Reading a minibinder interface on a Nif11 domain protein

The target is a Nif11 domain-containing protein from Marinilabiliaceae, and the sequence used here may be a single domain of it.

Target sequence: MSIGHALKFIHSFEADQELRKECNSCKSFPELLELLKSRDISFTPQEFEEAINGLRVKCQSYEQADYVNEIMMWFKMFMIERSN

The binder is an 88-residue miniprotein that faces the target with two helices.

Starting design: NLSKKKKRKLRREFRKYIEKIFEKVKKSKLLSKKEKKIFAQALRKVHWRFWDDLGDDLKKEISKLFKELKKIKNELEELIKKKKKKKQ

Backbone model:
């Protein structure tokens, strides 16, 4: 569990359409973490936000910046949709 | 077919439109937690389709996605208006 793991997730989500499909099928954040277990990825929502903040400061291209904002929005909507 | 630069601009416009609706959902004091979940789900489904549908032939599909967002926005505004009326 770490900010580094959140960074790994953010990168993998960009690269892997099948992962994105699987993530969108998750019914809760614990289920998302269970899905990511096989990739040795685990993070808290706070660690995700910290990873996003770091990436927004360090963006190297317009495409990277656009992606960071898109996954941030995806995560925020996912967390509200799947909240208890 | 749209250029790479035009596709990027459309993606930003679409994201900003979703963000505006989502902030209204998030900040509402009139929507229940359950209603917020319903609108968040609707917004995420439309956002997801736009994110993965950025192939070469998207002009028509982009128009459909903006229409769906407008419908979600109108439903949200109508529900809020109905709840304000009940408070009177």
């Amino acid at each position: 569990m770490s900010i580094g793991h959140a960074l790994k997730f953010i990168h993998s989500f960009e690269a892997d359409q099948e992962l994105r499909k699987e993530c969108n099928s998750c019914k809760s954040f614990p289920e998302l973490l269970e899905l990511l277990k096989s990739r040795d990825i685990s993070f808290t929502p706070q660690e995700f936000e910290e990873a996003i903040n770091g990436l927004r400061v360090k963006c190297q291209s317009y495409e990277q910046a656009d992606y960071v904002n898109e996954i941030m929005m995806w995560f925020k909507m996912f967390m509200i949709e799947r909240s208890n | 077919n749209l250029s790479k630069k035009k596709k990027r601009k459309l993606r930003r416009e679409f994201r900003k439109y979703i963000e505006k609706i989502f902030e209204k959902v998030k900040k509402s004091k009139l929507l229940s937690k359950k209603e917020k979940k319903i609108f968040a789900q609707a917004l995420r489904k439309v956002h997801w389709r736009f994110w993965d549908d950025l192939g070469d032939d998207l002009k028509k599909e982009i128009s459909k996605l903006f229409k769906e967002l407008k419908k979600i926005k109108n439903e949200l505004e109508e529900l809020i208006k109905k709840k304000k009326k009940k408070k009177q």

The site centers on the target's helical stretch from Y62 to F78, acidic at one end (E63, D66, E70) and largely hydrophobic at the other (M73, W74, M77, F78). A loop carrying I80 and E81 follows, and the region around R20 and N24 lies alongside.

All structures here are computed, and each effect on binding reflects a prediction model's assessment of the interface, with nothing measured. Every variant makes one replacement in the parent sequence, the best design up to that point.

1. What happens with R to S at position 11, in the binder's first helix? The variant is predicted to bind worse, and the parent sequence stays. R11 lies against the target's E70, which serine only grazes, and binder R8 also loses some contact with target D66. A long, positive side chain probably suits this acidic surface better than a short, neutral one.

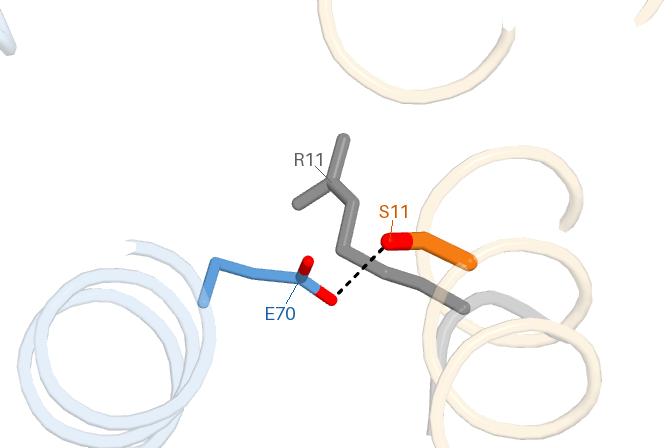
R to S at position 11 beside target E70, with the old side chain in gray, the new one in orange and target residues in blue. Each close-up shows one of several predicted models, with close polar atoms joined by dashes; the description keeps to bonds found in a majority of the models.

2. How does E to R at position 19, further along that helix, fare? It scores level with the parent sequence and is not kept. Glutamate and arginine both rest against the target's M73. Methionine is uncharged, so the contact presumably cares little about the sign of the charge.

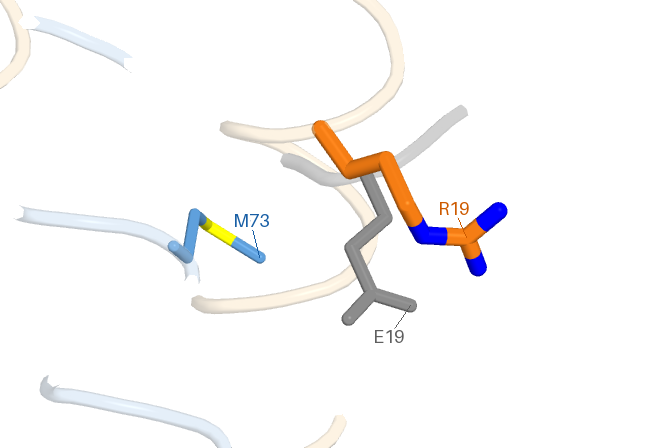
E to R at position 19, with target M73.

3. What does F to Y at position 22, also in the first helix, do? Predicted affinity is essentially unchanged, so phenylalanine stays. F22 covers the target's K76, M77 and I80. Tyrosine keeps these contacts, reaches M73 and hydrogen bonds to the backbone of K76, while binder K26 loses touch with target I80. The hydroxyl seems to be accommodated without net benefit.

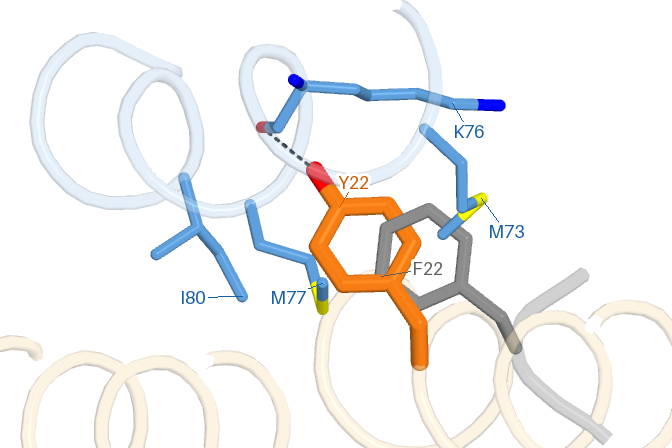
F to Y at position 22, with target M73, K76, M77 and I80.

4. How does the second helix respond to K to Q at position 37? The replacement is expected to enhance affinity, and this variant becomes the parent sequence. Lysine leans on the target's E81 without a salt bridge, whereas glutamine forms a hydrogen bond to it. Binder Q41 also gains bonds to the backbone of target N24 and S25, though some contacts elsewhere drop away. A neutral hydrogen bond donor may fit this loop better than a flexible, charged side chain.

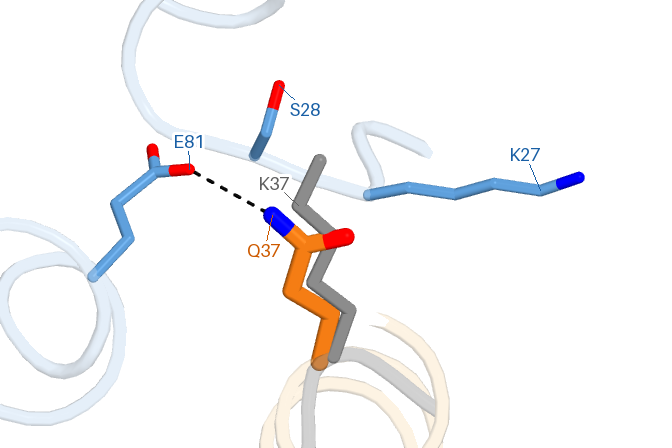
K to Q at position 37, with the old binder laid onto the new pose and target K27, S28 and E81 drawn.

5. What about Q to S at position 37? The prediction hardly distinguishes the two, and glutamine is retained. Serine also hydrogen bonds to the target's E81. Binder Q41 loses its backbone bonds to target N24 and S25 at no evident cost, which suggests that the bond to E81, shared by glutamine and serine, is the more relevant difference from lysine.

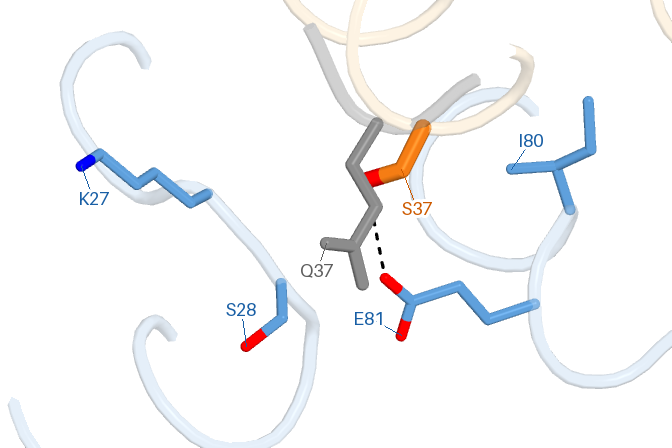
Q to S at position 37, with target K27, S28, I80 and E81.

6. What comes of K to I at position 45, in the second helix? It comes out ahead in the prediction and is carried forward alongside Q37. Both side chains touch the target's N24, and no other contact changes, so the contacts do not explain the gain. Removing a positive charge near the target's R20 and K21 could help, but that is conjecture.

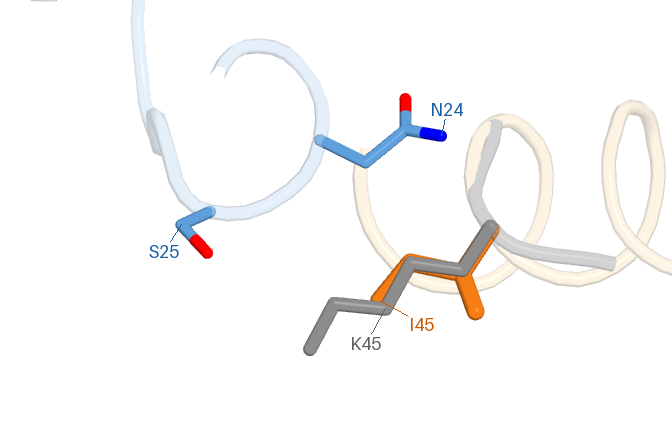
K to I at position 45, with target N24 and S25.

7. Where does K to E at position 4, near the start of the first helix, leave the design? It scores about the same, and the parent sequence stands. K4 forms a salt bridge with the target's E63 in the starting design but only brushes it in the current parent. Glutamate makes no lasting contact, so the charge reversal probably has little to disturb.

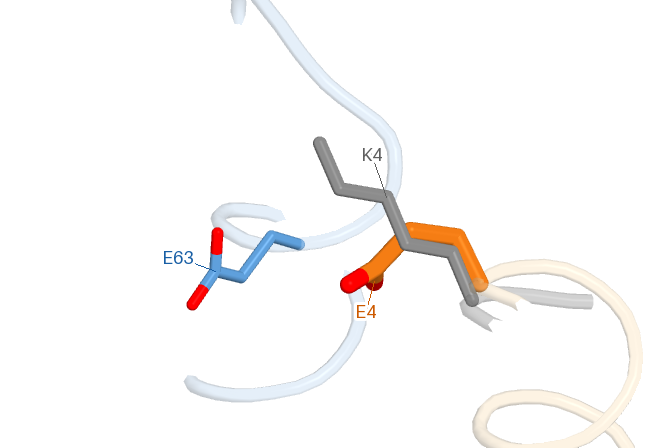
K to E at position 4, with target E63.

8. What is the effect of R to H at position 8, a helical turn further on? This variant scores above the parent sequence and takes its place. In that parent, R8 touches only the target's Y62. Histidine keeps this contact and also lies against D66, forming a hydrogen bond to it. Binder R11 gains contact with target D66, and binder R15 with target N69. The compact ring may seat this end of the helix more snugly.

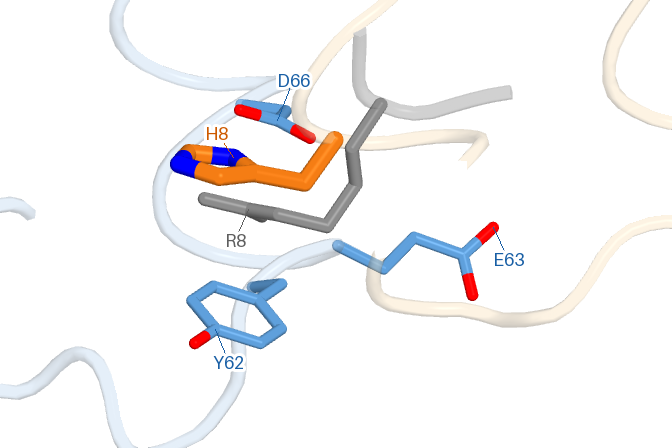
R to H at position 8, with target Y62, E63 and D66.

9. How does W to H at position 51, in the second helix, turn out? It falls far behind in the prediction and is dropped. Tryptophan spreads across the target's E63, D66, Y67 and E70, while histidine offers only a hydrogen bond to E70. Binder H47 loses its own bond to that glutamate, and binder D52 loses one to target Q17. The new bond apparently cannot make up for the surface a large ring covers.

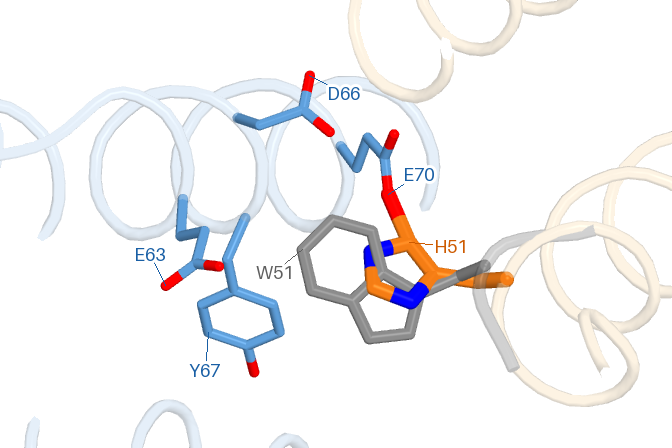
W to H at position 51, with target E63, D66, Y67 and E70.

10. Back in the first helix, what does E to S at position 19 bring? No real change in affinity is predicted, and glutamate remains. Serine scarcely reaches the target's M73, which glutamate touches. With negative, positive and small neutral side chains all scoring alike, this contact seems to contribute little.

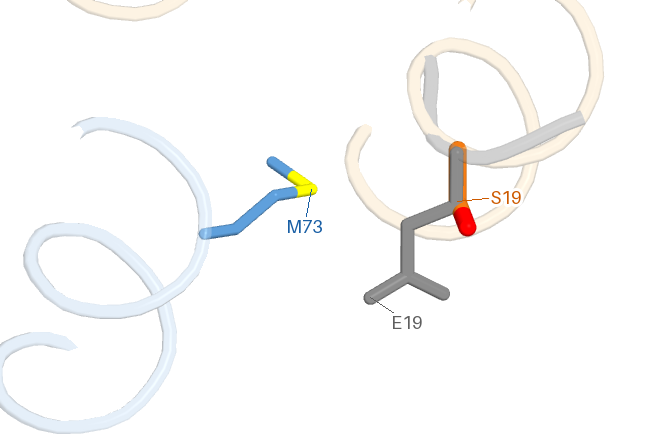
E to S at position 19, with target M73.

11. What follows from F to L at position 22? The replacement is expected to reduce affinity and is set aside. Leucine still meets the target's M77 and I80 but loses K76, and binder I18 comes away from M77. Since tyrosine is tolerated here, a broad aromatic ring may span this patch better than a smaller, branched chain.

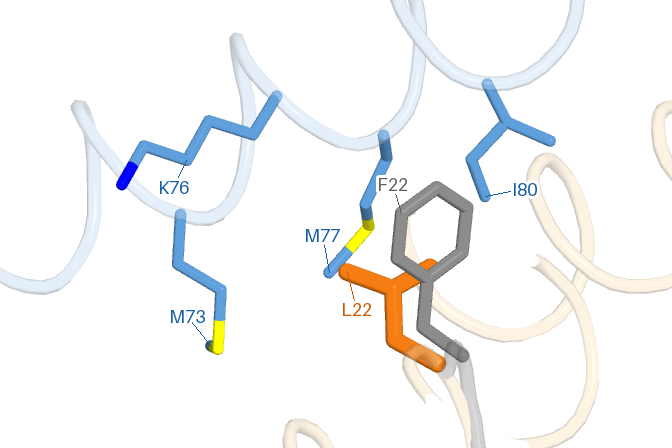
F to L at position 22, with target M73, K76, M77 and I80.

12. How does the first helix take R to H at position 15? The variant is predicted to bind much worse, so arginine stays. R15 runs along the target's N69, E70 and M73 and forms a salt bridge with E70. Histidine keeps contact with E70 and M73 but loses N69 and the bridge, and binder H47's hydrogen bond to E70 also goes. Binder R11 now bridges to E70, without rescuing the design. Unlike position 8, this one appears to need arginine's reach and charge.

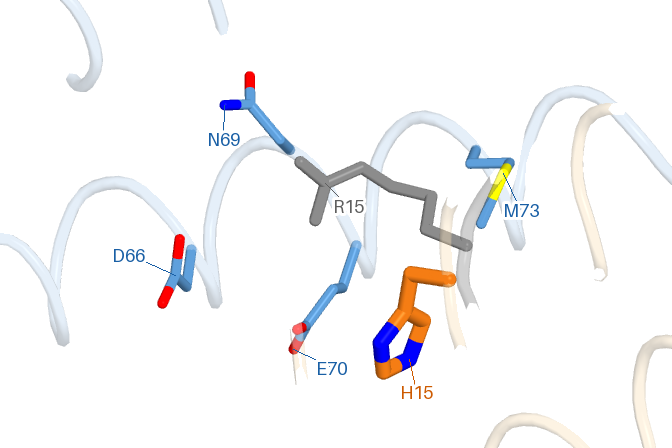
R to H at position 15, with target D66, N69, E70 and M73.

13. What results from A to R at position 40, in the second helix? It scores below the parent sequence and is not adopted. Alanine sits at the fringe of the target's M77 and I80. Arginine makes fuller contact with M77, but its binder neighbors lose theirs: I18 with target M77, F22 with K76 and K36 with I80. The bulky, charged side chain probably crowds this hydrophobic patch.

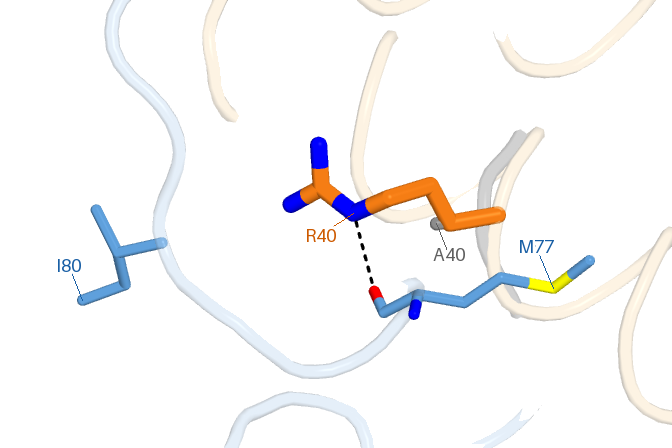
A to R at position 40, with target M77 and I80.

14. And L to F at position 43, a turn along the same helix? Predicted binding is weaker, and leucine is kept. Either residue touches the target's M77, so the ring finds no new partner. Binder Q37 gains a hydrogen bond to target E81, but binder F22 loses target K76 and binder I45 loses target N24. The extra bulk may nudge the helices out of their preferred fit.

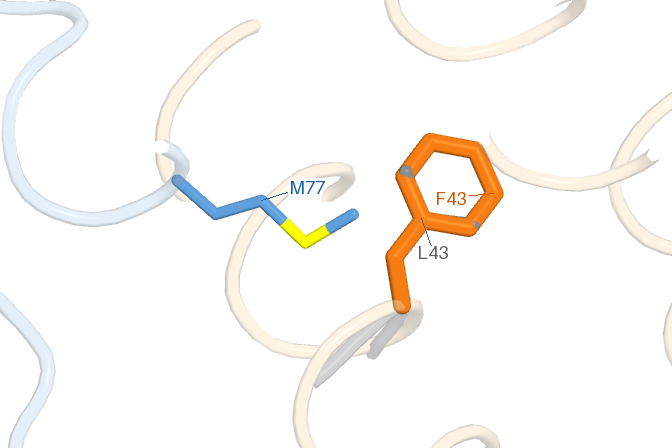
L to F at position 43, with target M77.

15. What does H to Y at position 47, in the second helix, produce? The variant comes out behind in the prediction, leaving the parent sequence in place. Histidine hydrogen bonds to the side chain of the target's E70 and touches M73 and W74. Tyrosine bonds to the backbone of E70 instead and loses M73. Next door, binder W48 trades target F13 and Y67 for K21 and N24, suggesting that the larger ring displaces its neighbor.

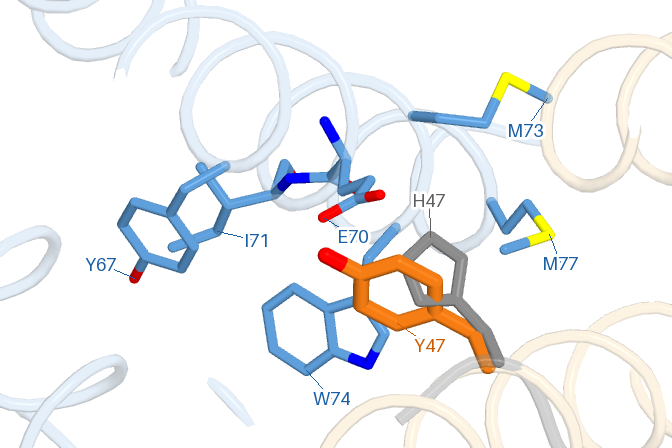
H to Y at position 47, with target Y67, E70, I71, M73, W74 and M77.

16. How does F to M at position 22 compare? It scores below the parent sequence, which keeps its phenylalanine. Methionine reaches the target's M73, M77 and I80 but, like leucine, misses K76. Binder R44 also loses its hydrogen bond to the backbone of target M77. Only the aromatic residues tried here reach K76 and maintain predicted affinity, so hydrophobicity alone seems insufficient.

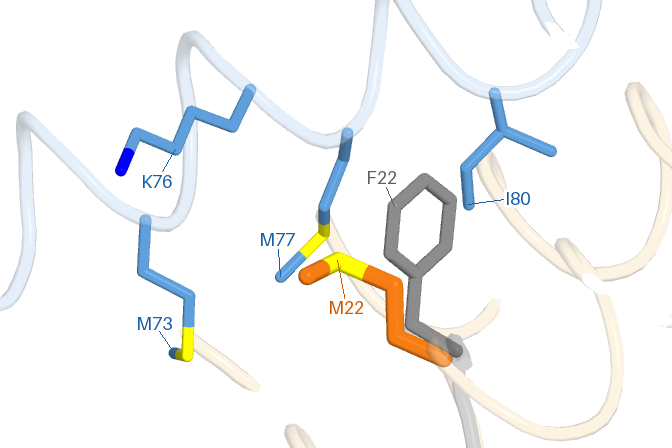
F to M at position 22, with target M73, K76, M77 and I80.

17. What happens with K to D at position 29, in the loop between the two helices? The prediction is effectively a tie, and lysine stays. K29 only skims the target's N84, and aspartate has no persistent target contact. The position is probably too peripheral for its charge to matter.

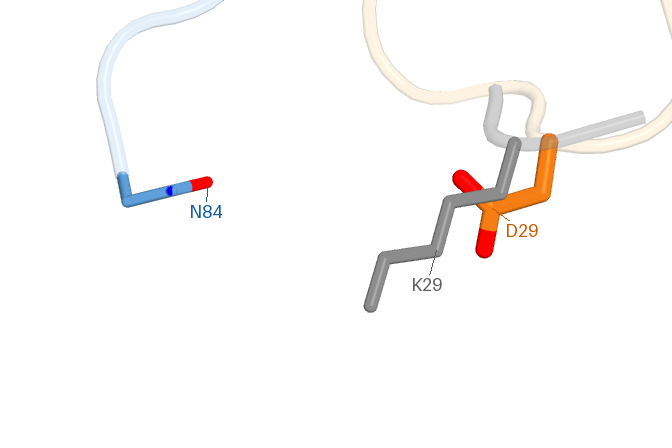
K to D at position 29, with target N84.

The best design overall is variant 8, which combines K to Q at position 37, K to I at position 45 and R to H at position 8. It is predicted to bind far better than the starting design, and its interface is modelled with confidence.

Final design: NLSKKKKHKLRREFRKYIEKIFEKVKKSKLLSKKEKQIFAQALRIVHWRFWDDLGDDLKKEISKLFKELKKIKNELEELIKKKKKKKQ

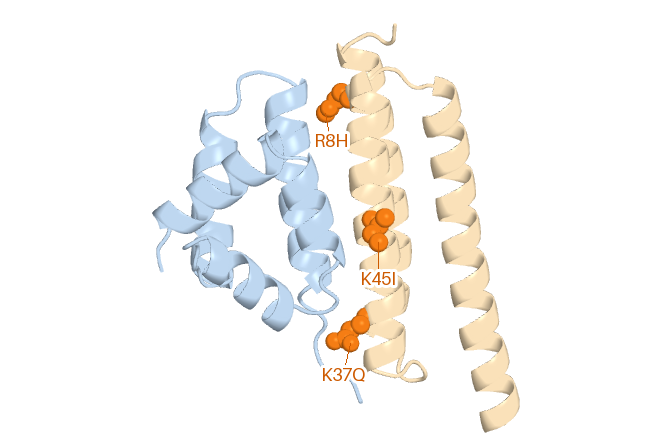
The whole final complex, with the target in pale blue, the binder in pale orange and side chains that differ from the start as orange spheres.

So what does this target want from a binder? At its acidic end, the predictions favor surrounding the target's E70 with binder R15 for a salt bridge, H47 for a hydrogen bond and W51 for broad aromatic cover. Histidine at 15 or 51 brings the largest predicted losses. Nearby, they favor arginine at 11 and histidine at 8, both meeting target D66 in the final model.

Over the target's K76, M77 and I80, the predictions favor an aromatic ring at binder position 22, with compact alanine at 40 and leucine at 43. Toward the edges, they prefer a neutral hydrogen bond donor at 37, facing target E81, and isoleucine over lysine at 45. Binder R44 and W48 lie against target W74, and binder D52 pairs with target R20, but none of these is varied, so their importance is inferred from structure alone.

Binder positions 4, 19 and 29 tolerate the replacements tried. What the predictions discourage is shortening the side chains at 11, 15 and 51, giving up the ring at 22, or adding bulk at 40, 43 and 47.